Target, a DUF167 family protein from Lichenihabitans: MVLKADRQIFAPAFSSDGDGVRLSVRVTPRAGRTGIDGLVVDADGRASVQVRLVAAPVEGAANASLIAALAAALNLRKRDITIRSGATSRQKILHLAGDAPAIVERLELLLNPTGP

Starting nanobody binder (VHH), numbered sequentially along the chain: QVQLQESGGGLVQPGGSLRLSCIASGRTLDLKQAGWFRQVPGKERTFVSGIQGKYHITYYVNSVKGRFTISRDRAKNTVYLQMNSLKPEDTAVYYCAARDNETNYDYWGQGTQVTVSS

Predicted structure:
Amino acid sequence: MVLKADRQIFAPAFSSDGDGVRLSVRVTPRAGRTGIDGLVVDADGRASVQVRLVAAPVEGAANASLIAALAAALNLRKRDITIRSGATSRQKILHLAGDAPAIVERLELLLNPTGP
Amino acid sequence: QVQLQESGGGLVQPGGSLRLSCIASGRTLDLKQAGWFRQVPGKERTFVSGIQGKYHITYYVNSVKGRFTISRDRAKNTVYLQMNSLKPEDTAVYYCAARDNETNYDYWGQGTQVTVSS
């Protein structure tokens, strides 16, 4: 079997993208608490950050709550977070504008649960 | 010039454990990503687990989550897959893969057989 040299090993949940970071998110609305639950990987090997939101699954409310939760967690302004695709879907692609290396480091720290 | 070499495969009973190792030789890689895939004869190779970035963010398919643990030892240029609570459906050839941060080229090992006999 000949392996394709140009294939990605797997699709990461976030990566640098132009003047910021591309972030894949899966939203769970109507949760007991808003929070970032870490990573999920689907059957196709695609990764997303799982985010629980208290907000109802109404497009505007859920999207605003998602942006607010990520802004707080990553110390970004809400204006620096845009939904690039999936505005009406639980699976969303976001753009996080700013210093990409710094944002990537914050994401890694956020998603790497503390262990002694 | 870079070669990945898997080891640690073998035959085990259901419920048993194995630890797979993947050692990079040739030169030290600044790994962007590393991971494990598995393949059953006649089927496509599928993702099992991956590790990414400076802080070792880990990824698992649902069928192995809680049973398998991926880790990395940068000093030894080695990636591990600890496989606990093995099931017959885990039987496959396991491949190690790594993506070099410097060149963005992907490297693949030759595979190691894991057989879980019921």
């Amino acid at each position: 079997m000949v392996l394709k040299a140009d294939r990605q090993i797997f699709a990461p949940a976030f990566s640098s993208d132009g003047d910021g970071v591309r972030l894949s998110v899966r939203v769970t609305p109507r949760a007991g608490r808003t929070g970032i639950d870490g990573l999920v990987v689907d059957a196709d090997g695609r990764a997303s950050v799982q985010v629980r939101l208290v907000a109802a699954p109404v497009e505007g409310a859920a999207n605003a709550s998602l942006i607010a939760a990520l802004a707080a967690a990553l110390n970004l302004r809400k204006r620096d977070i845009t939904i690039r695709s999936g505005a009406t879907s639980r699976q969303k692609i976001l753009h996080l504008a700013g210093d990409a290396p710094a944002i990537v480091e914050r994401l890694e720290l956020l998603l790497n649960p503390t262990g002694p | 010039q870079v070669q990945l070499q898997e080891s640690g495969g073998g035959l085990v009973q259901p419920g048993g454990s194995l630890r797979l190792s993947c050692i990079a030789s040739g030169r030290t890689l600044d790994l962007k990503q590393a991971g494990w895939f598995r393949q059953v004869p006649g089927k496509e190779r599928t993702f099992v687990s991956g590790i990414q970035g400076k802080y070792h963010i880990t990824y698992y398919v649902n069928s192995v989550k809680g049973r398998f643990t991926i880790s990395r030892d940068r000093a030894k240029n080695t990636v591990y897959l600890q496989m606990n609570s093995l099931k017959p459906e885990d039987t496959a050839v396991y491949y190690c893969a790594a993506r070099d941060n410097e060149t963005n080229y992907d490297y693949w090992g030759q595979g190691t057989q894991v057989t879980v006999s019921s």

All structures and binding effects described here are computed predictions, and none has been measured.

## Mutant 1: position 59

Changing Y to F at position 59, in the binder's CDR2, seems to hurt predicted binding. The tyrosine lies against target F10 and P12 in a loop and L39, V41 and A47 in strands, a largely nonpolar patch well suited to an aromatic ring. Phenylalanine keeps most of this but loses P12. Since the two side chains differ only by a hydroxyl, that group probably helps seat the ring. The starting design remains the incumbent, the best so far and the parent of the next mutant.

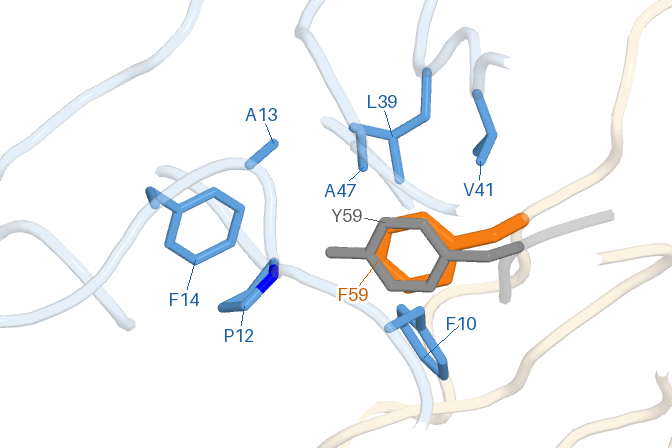
Y to F at position 59 near target F10, P12, L39, V41 and A47, with the old side chain gray, the new one orange and target residues blue. Throughout, dashed lines are the polar contacts of just the one model drawn; the text counts only contacts that most of the models share.

## Mutant 2: position 59

With Y to E at position 59, the interface is predicted to become weaker. The tyrosine's fit against target F10, P12 and the strand residues gives way to a complex too uncertain for its contacts to be read. Glutamate lacks the broad ring and would bring a charge into greasy surroundings, either of which could be costly. Y59 stays.

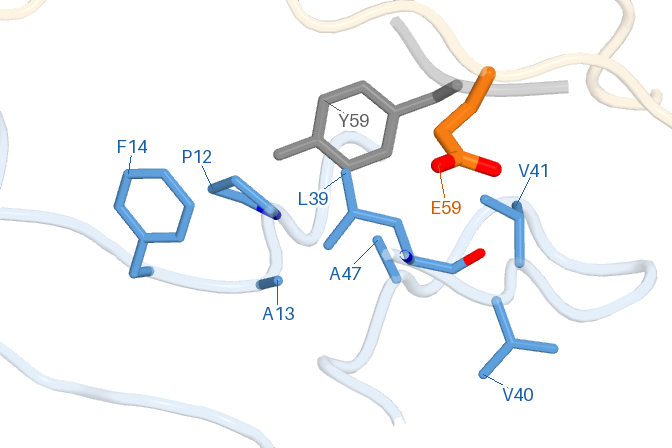
Y to E at position 59, with target P12, L39, V41 and A47.

## Mutant 3: position 55

Following Y to H at position 55, also in CDR2, the modelled complex is about equally stable. The tyrosine hydrogen-bonds to target E105, rests against E108 and L109, and bonds through its backbone to N112. Histidine retains only the contact with E108, while binder F47, in the framework, gains a backbone-to-backbone hydrogen bond with target A43. Either the gain offsets the losses or the tyrosine's contacts are worth little. The incumbent stands.

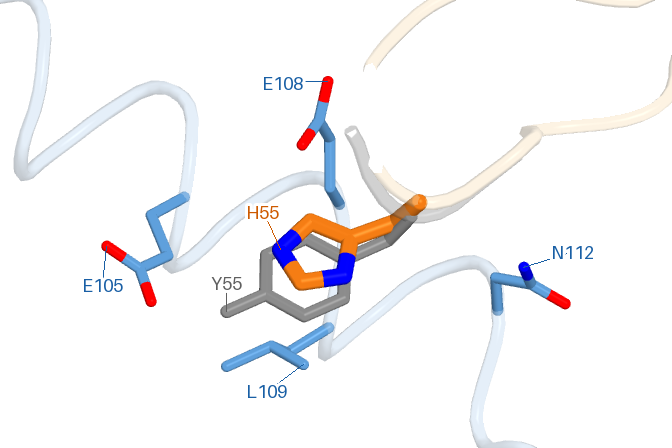
Y to H at position 55, with target E105, E108, L109 and N112.

## Mutant 4: position 59

Predicted affinity after Y to A at position 59 turns out lower. Of the patch that the ring covers, alanine reaches only target L39, and the binder shifts. Binder Q33, in CDR1, loses its hydrogen bond to the backbone of target F10. New contacts form, with binder F37 meeting target F10 and binder D106 and W108 engaging target I9, but they apparently cannot make up for the missing ring. The change is dropped.

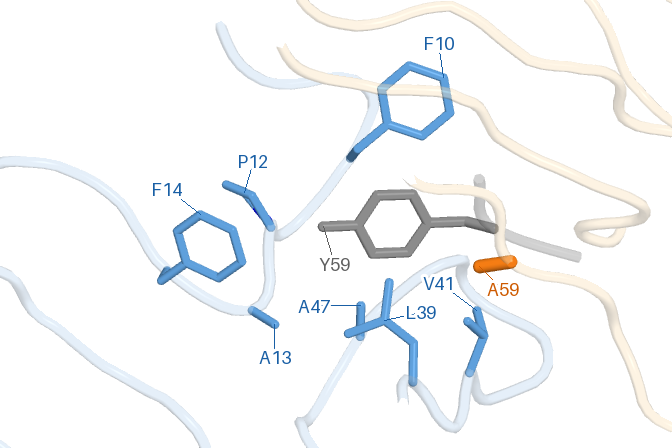
Y to A at position 59, with target F10, P12, L39, V41 and A47.

## Mutant 5: position 106

The mutant with D to N at position 106, in CDR3, looks like an improvement in predicted binding. The aspartate only grazes target I9, whereas asparagine hydrogen-bonds to the backbone of target R7. Binder R99 also gains a bond to the backbone of target D6.

Asparagine is nearly the same shape as aspartate, but it is neutral and can donate hydrogen bonds as well as accept them. That plausibly suits a loop offering exposed backbone and an acidic residue of its own. This mutant becomes the incumbent.

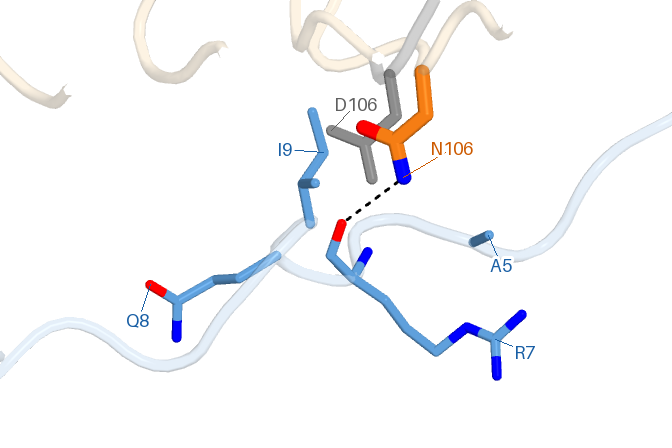
D to N at position 106, with target A5, R7, Q8 and I9.

## Mutant 6: position 55

Changing Y to F at position 55 seems not to matter for predicted binding. In the current incumbent, the tyrosine leans on target E105 and E108 and hydrogen-bonds to E105. Phenylalanine touches both glutamates without making the bond. The hydroxyl thus appears dispensable here, unlike at position 59, perhaps because water serves the glutamate just as well. The incumbent keeps its tyrosine.

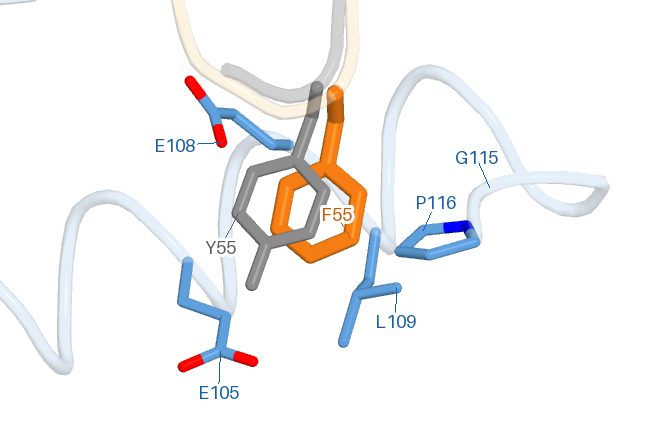
Y to F at position 55, with target E105, E108 and L109.

## Mutant 7: position 53

Under G to K at position 53, in CDR2, the interface is expected to be neither stronger nor weaker. The glycine is only just in reach of target E108. A lysine could in principle pair with that acid, but this one finds no lasting partner.

The binder moves instead. Its Q33 loses contact with target I9 and its bonds to the I9 and F10 backbone, while binder F37 picks up target F10 and D44, and binder F47 bonds to target A43, backbone to backbone. The trade appears to be even, and the change is not kept.

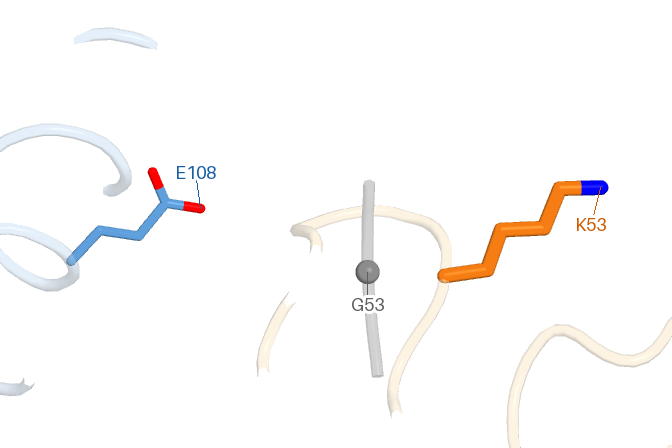
G to K at position 53, with target E108.

## Mutant 8: position 104

After N to L at position 104, in CDR3, the computed complex is about as stable as before. The asparagine brushes target D6, and with leucine the two backbones form a hydrogen bond. That bond does not use the leucine side chain, which has little to offer an aspartate, and it brings no evident gain. The incumbent retains N104.

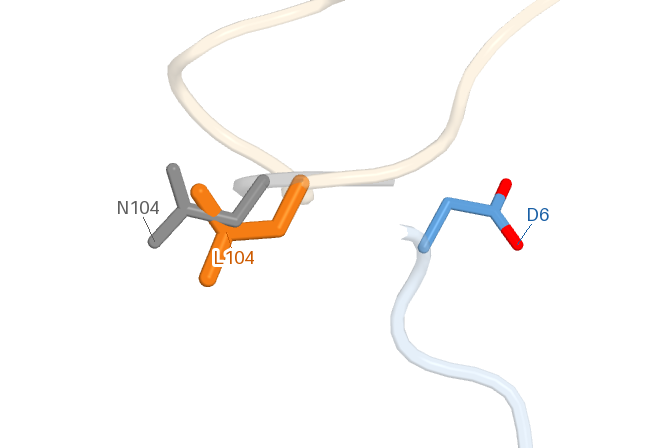
N to L at position 104, with target D6.

## Mutant 9: positions 34 and 55

With A to G at position 34 and Y to S at position 55 together, predicted affinity comes out higher. Position 34, in CDR1, has only marginal contact with target F10 before and after. At position 55, the tyrosine's contacts with target E105 and E108 are replaced by a hydrogen bond from serine to E108, which sits in a helix. Binder F47 gains the backbone bond with target A43, though that bond also appears in mutants 3 and 7 without a net benefit.

Smaller side chains may let the binder settle more comfortably, but neither change is tested alone, so the credit cannot be divided. Both enter the new incumbent.

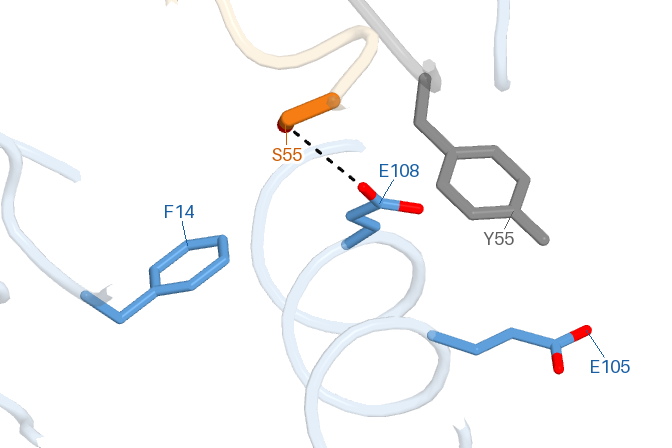
Y to S at position 55, with target F14, E105 and E108.

## Mutant 10: position 33

The mutant with Q to S at position 33 looks like a large step backward in predicted binding. Glutamine lies along target Q8, I9 and F10 and hydrogen-bonds to the backbone of the latter two. Serine holds none of these contacts, the binder shifts, and its A97 in CDR3 loses target I9 as well. Being polar is evidently not enough: the position seems to need glutamine's reach and its amide to grip the loop. Q33 stays.

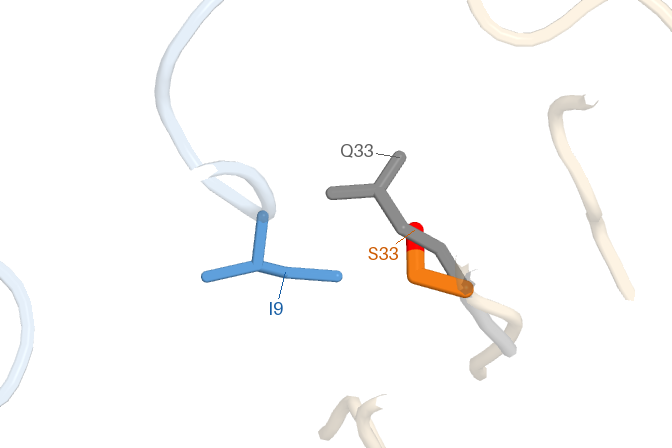
Q to S at position 33, with the old binder laid onto the new pose and target I9 drawn.

## Mutant 11: position 55

Changing S to V at position 55 seems to make no real difference to predicted binding. Serine's hydrogen bond with target E108 becomes a simple packing contact with the same residue. Along with the histidine and phenylalanine results, this suggests a tolerant site where no particular hydrogen bond is essential. The incumbent keeps serine.

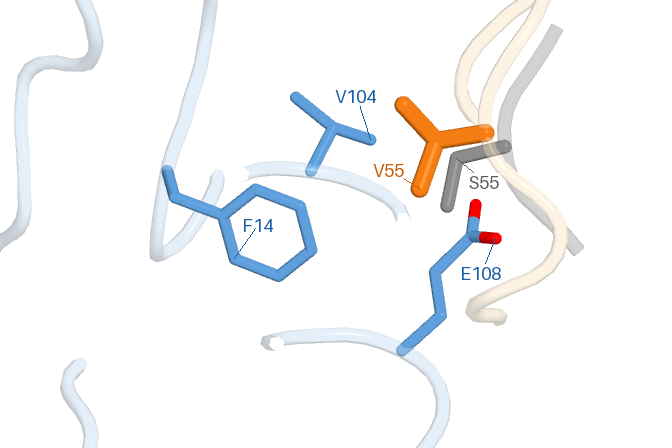
S to V at position 55, with target F14, V104 and E108.

## Mutant 12: position 59

With Y to G at position 59, the interface is predicted to become far weaker. In this incumbent, the tyrosine covers target F10, P12, L39, V41 and A47 and also hydrogen-bonds to the backbone of A13, which gives its hydroxyl a visible job. With glycine, no reliable arrangement of the two proteins emerges. Removing the whole side chain presumably takes away a central anchor, and it may loosen the binder's backbone too. The change is discarded.

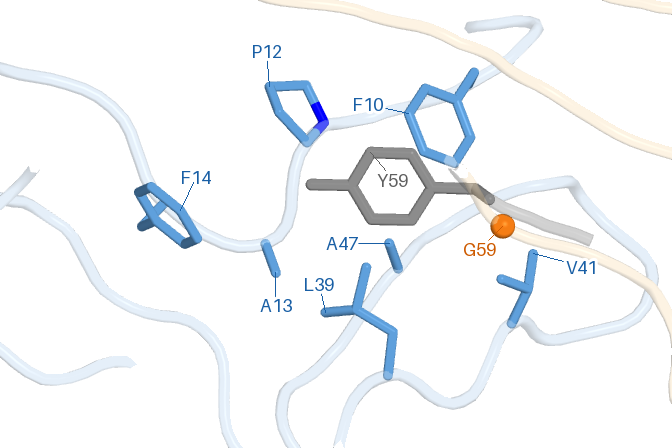
Y to G at position 59, with target F10, P12, A13, L39, V41 and A47.

## Mutant 13: position 34

Following G to D at position 34, the modelled complex is much less stable. The glycine only skims target F10, and aspartate makes no consistent contact with the target. The binder is displaced, and the neighbouring Q33 loses its packing against target I9 and its bonds to the I9 and F10 backbone. Binder S55 gains a bond through its backbone to target N112, and binder W108 meets target I9, without rescuing the result.

A larger, charged residue here probably disturbs the way Q33 is presented. A position can matter even when it contributes almost no contact itself. G34 stays.

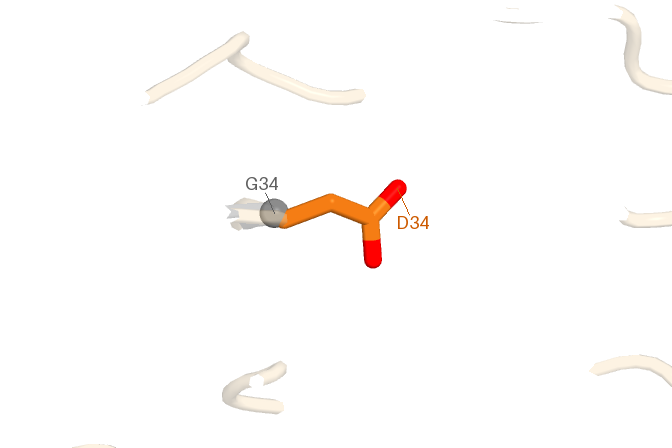
G to D at position 34, with the old binder laid onto the new pose and no target residue close enough to be drawn.

## Mutant 14: position 56

Predicted affinity after H to P at position 56, in CDR2, turns out higher. Both residues make only glancing contact with target N112, so the contacts do not explain the gain. Proline restricts the backbone and might hold CDR2 in a shape that suits the target, but this is conjecture. The mutant takes over as incumbent.

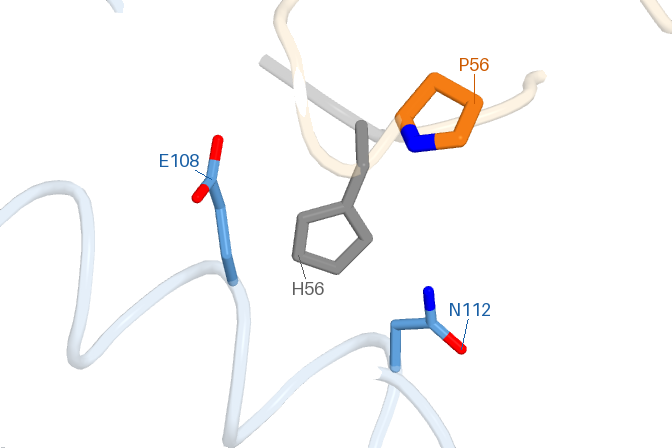
H to P at position 56, with target E108 and N112.

## Mutant 15: positions 53 and 104

The mutant combining G to T at position 53 with N to G at position 104 looks like a major setback for predicted binding. Beforehand, G53 has no persistent target contact and N104 only grazes target D6. Afterwards, the binder cannot be placed with confidence, so the contacts offer no explanation.

Both sites tolerate a different substitution in mutants 7 and 8. Branched threonine might strain CDR2, or glycine might make CDR3 too flexible, but the pair does not reveal which is responsible. Neither is carried forward.

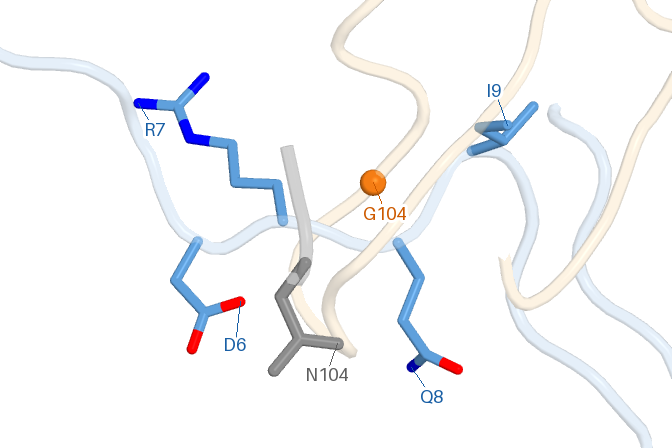
N to G at position 104, with the mutant laid onto the earlier design's pose beside target D6, R7, Q8 and I9.

## Mutant 16: positions 59 and 104

Changing Y to N at position 59 together with N to F at position 104 seems to hurt predicted binding badly. Asparagine reaches only target V41, giving up the tyrosine's contacts with F10, P12, L39 and A47 and its bond to A13. Position 104 trades a faint contact with target D6 for another with A5.

The binder shifts, breaking the bonds from its Q33 to the target I9 and F10 backbone and from its Q52 to the target F14 backbone. Binder F37 and A97 now meet target F10, and binder W108 meets target I9. The earlier results at position 59 make the lost ring the likelier cause, although F104 may contribute. The incumbent stands.

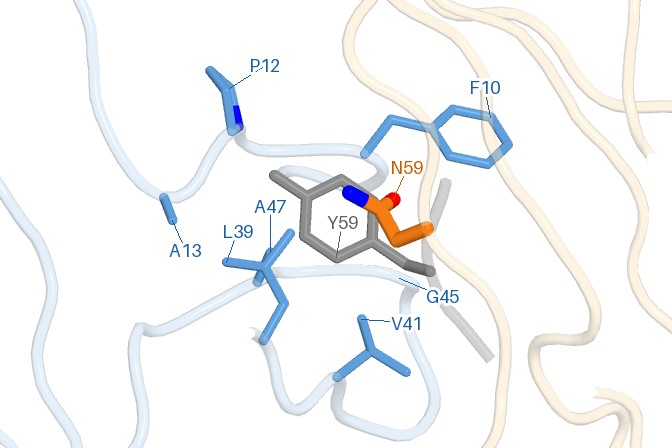
Y to N at position 59, with target F10, P12, A13, L39, V41 and A47.

## Mutant 17: positions 57 and 59

Under I to V at position 57 and Y to F at position 59, the interface is expected to become much weaker. Isoleucine, in CDR2, rests against target F14 and E108, while the shorter valine scarcely reaches F14. Phenylalanine keeps target F10, P12 and A47 but loses L39 and the bond to A13. Binder N106 also loses its bond to target R7.

Y to F alone is already unfavorable in the starting design. Shortening position 57 may compound that loss, though it is never tested separately. Both changes are dropped.

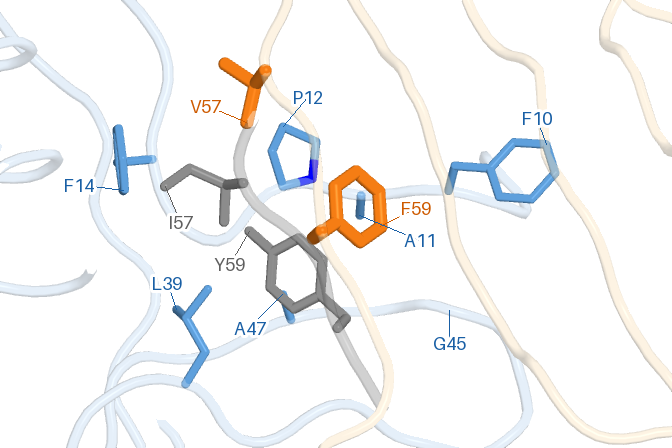
Y to F at position 59 and I to V at position 57, with target F10, P12, F14, L39 and A47.

## What the target wants

The best design overall is mutant 14, which carries A to G at position 34, Y to S at position 55, H to P at position 56 and D to N at position 106. Its interface is modelled with confidence, and its predicted binding is far better than that of the starting design.

Final binder: QVQLQESGGGLVQPGGSLRLSCIASGRTLDLKQGGWFRQVPGKERTFVSGIQGKSPITYYVNSVKGRFTISRDRAKNTVYLQMNSLKPEDTAVYYCAARDNETNYNYWGQGTQVTVSS

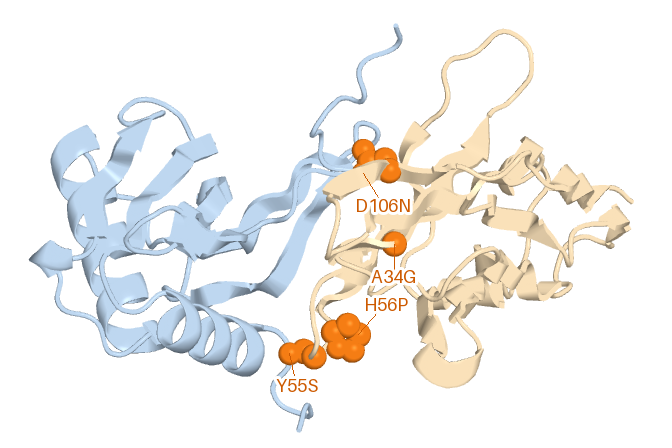
The whole final complex, with the target pale blue, the binder pale orange and the side chains that differ from the start as orange spheres.

The predictions favor a binder that holds the backbone of the target loop from D6 to A13 while covering the nonpolar side chains in and beside it. Binder positions 59 and 33 carry the clearest evidence. Position 59 needs tyrosine, with its ring against target F10, P12, L39 and A47 and its hydroxyl within reach of the A13 backbone. Position 33 favors glutamine, long enough to bond to the backbone of target I9 and F10.

At the start of that loop, neutral asparagine is preferred to aspartate at binder position 106. It bonds to the target R7 backbone alongside binder R99, which also forms a salt bridge with target D6. Several other binder residues contribute contacts but are never varied: F37 and A97 against target I9, F47 against F10, V41, A43 and G45, Q52 at P12 and F14, and K65 at the L39 backbone.

Elsewhere on the binder, the predictions favor proline at position 56 and the pairing of G34 with S55, although position 55 accepts varied side chains. Isoleucine is the safer choice at position 57, facing target F14 and E108. They argue against replacing Y59, shortening Q33, putting aspartate at position 34, or combining T53 with G104.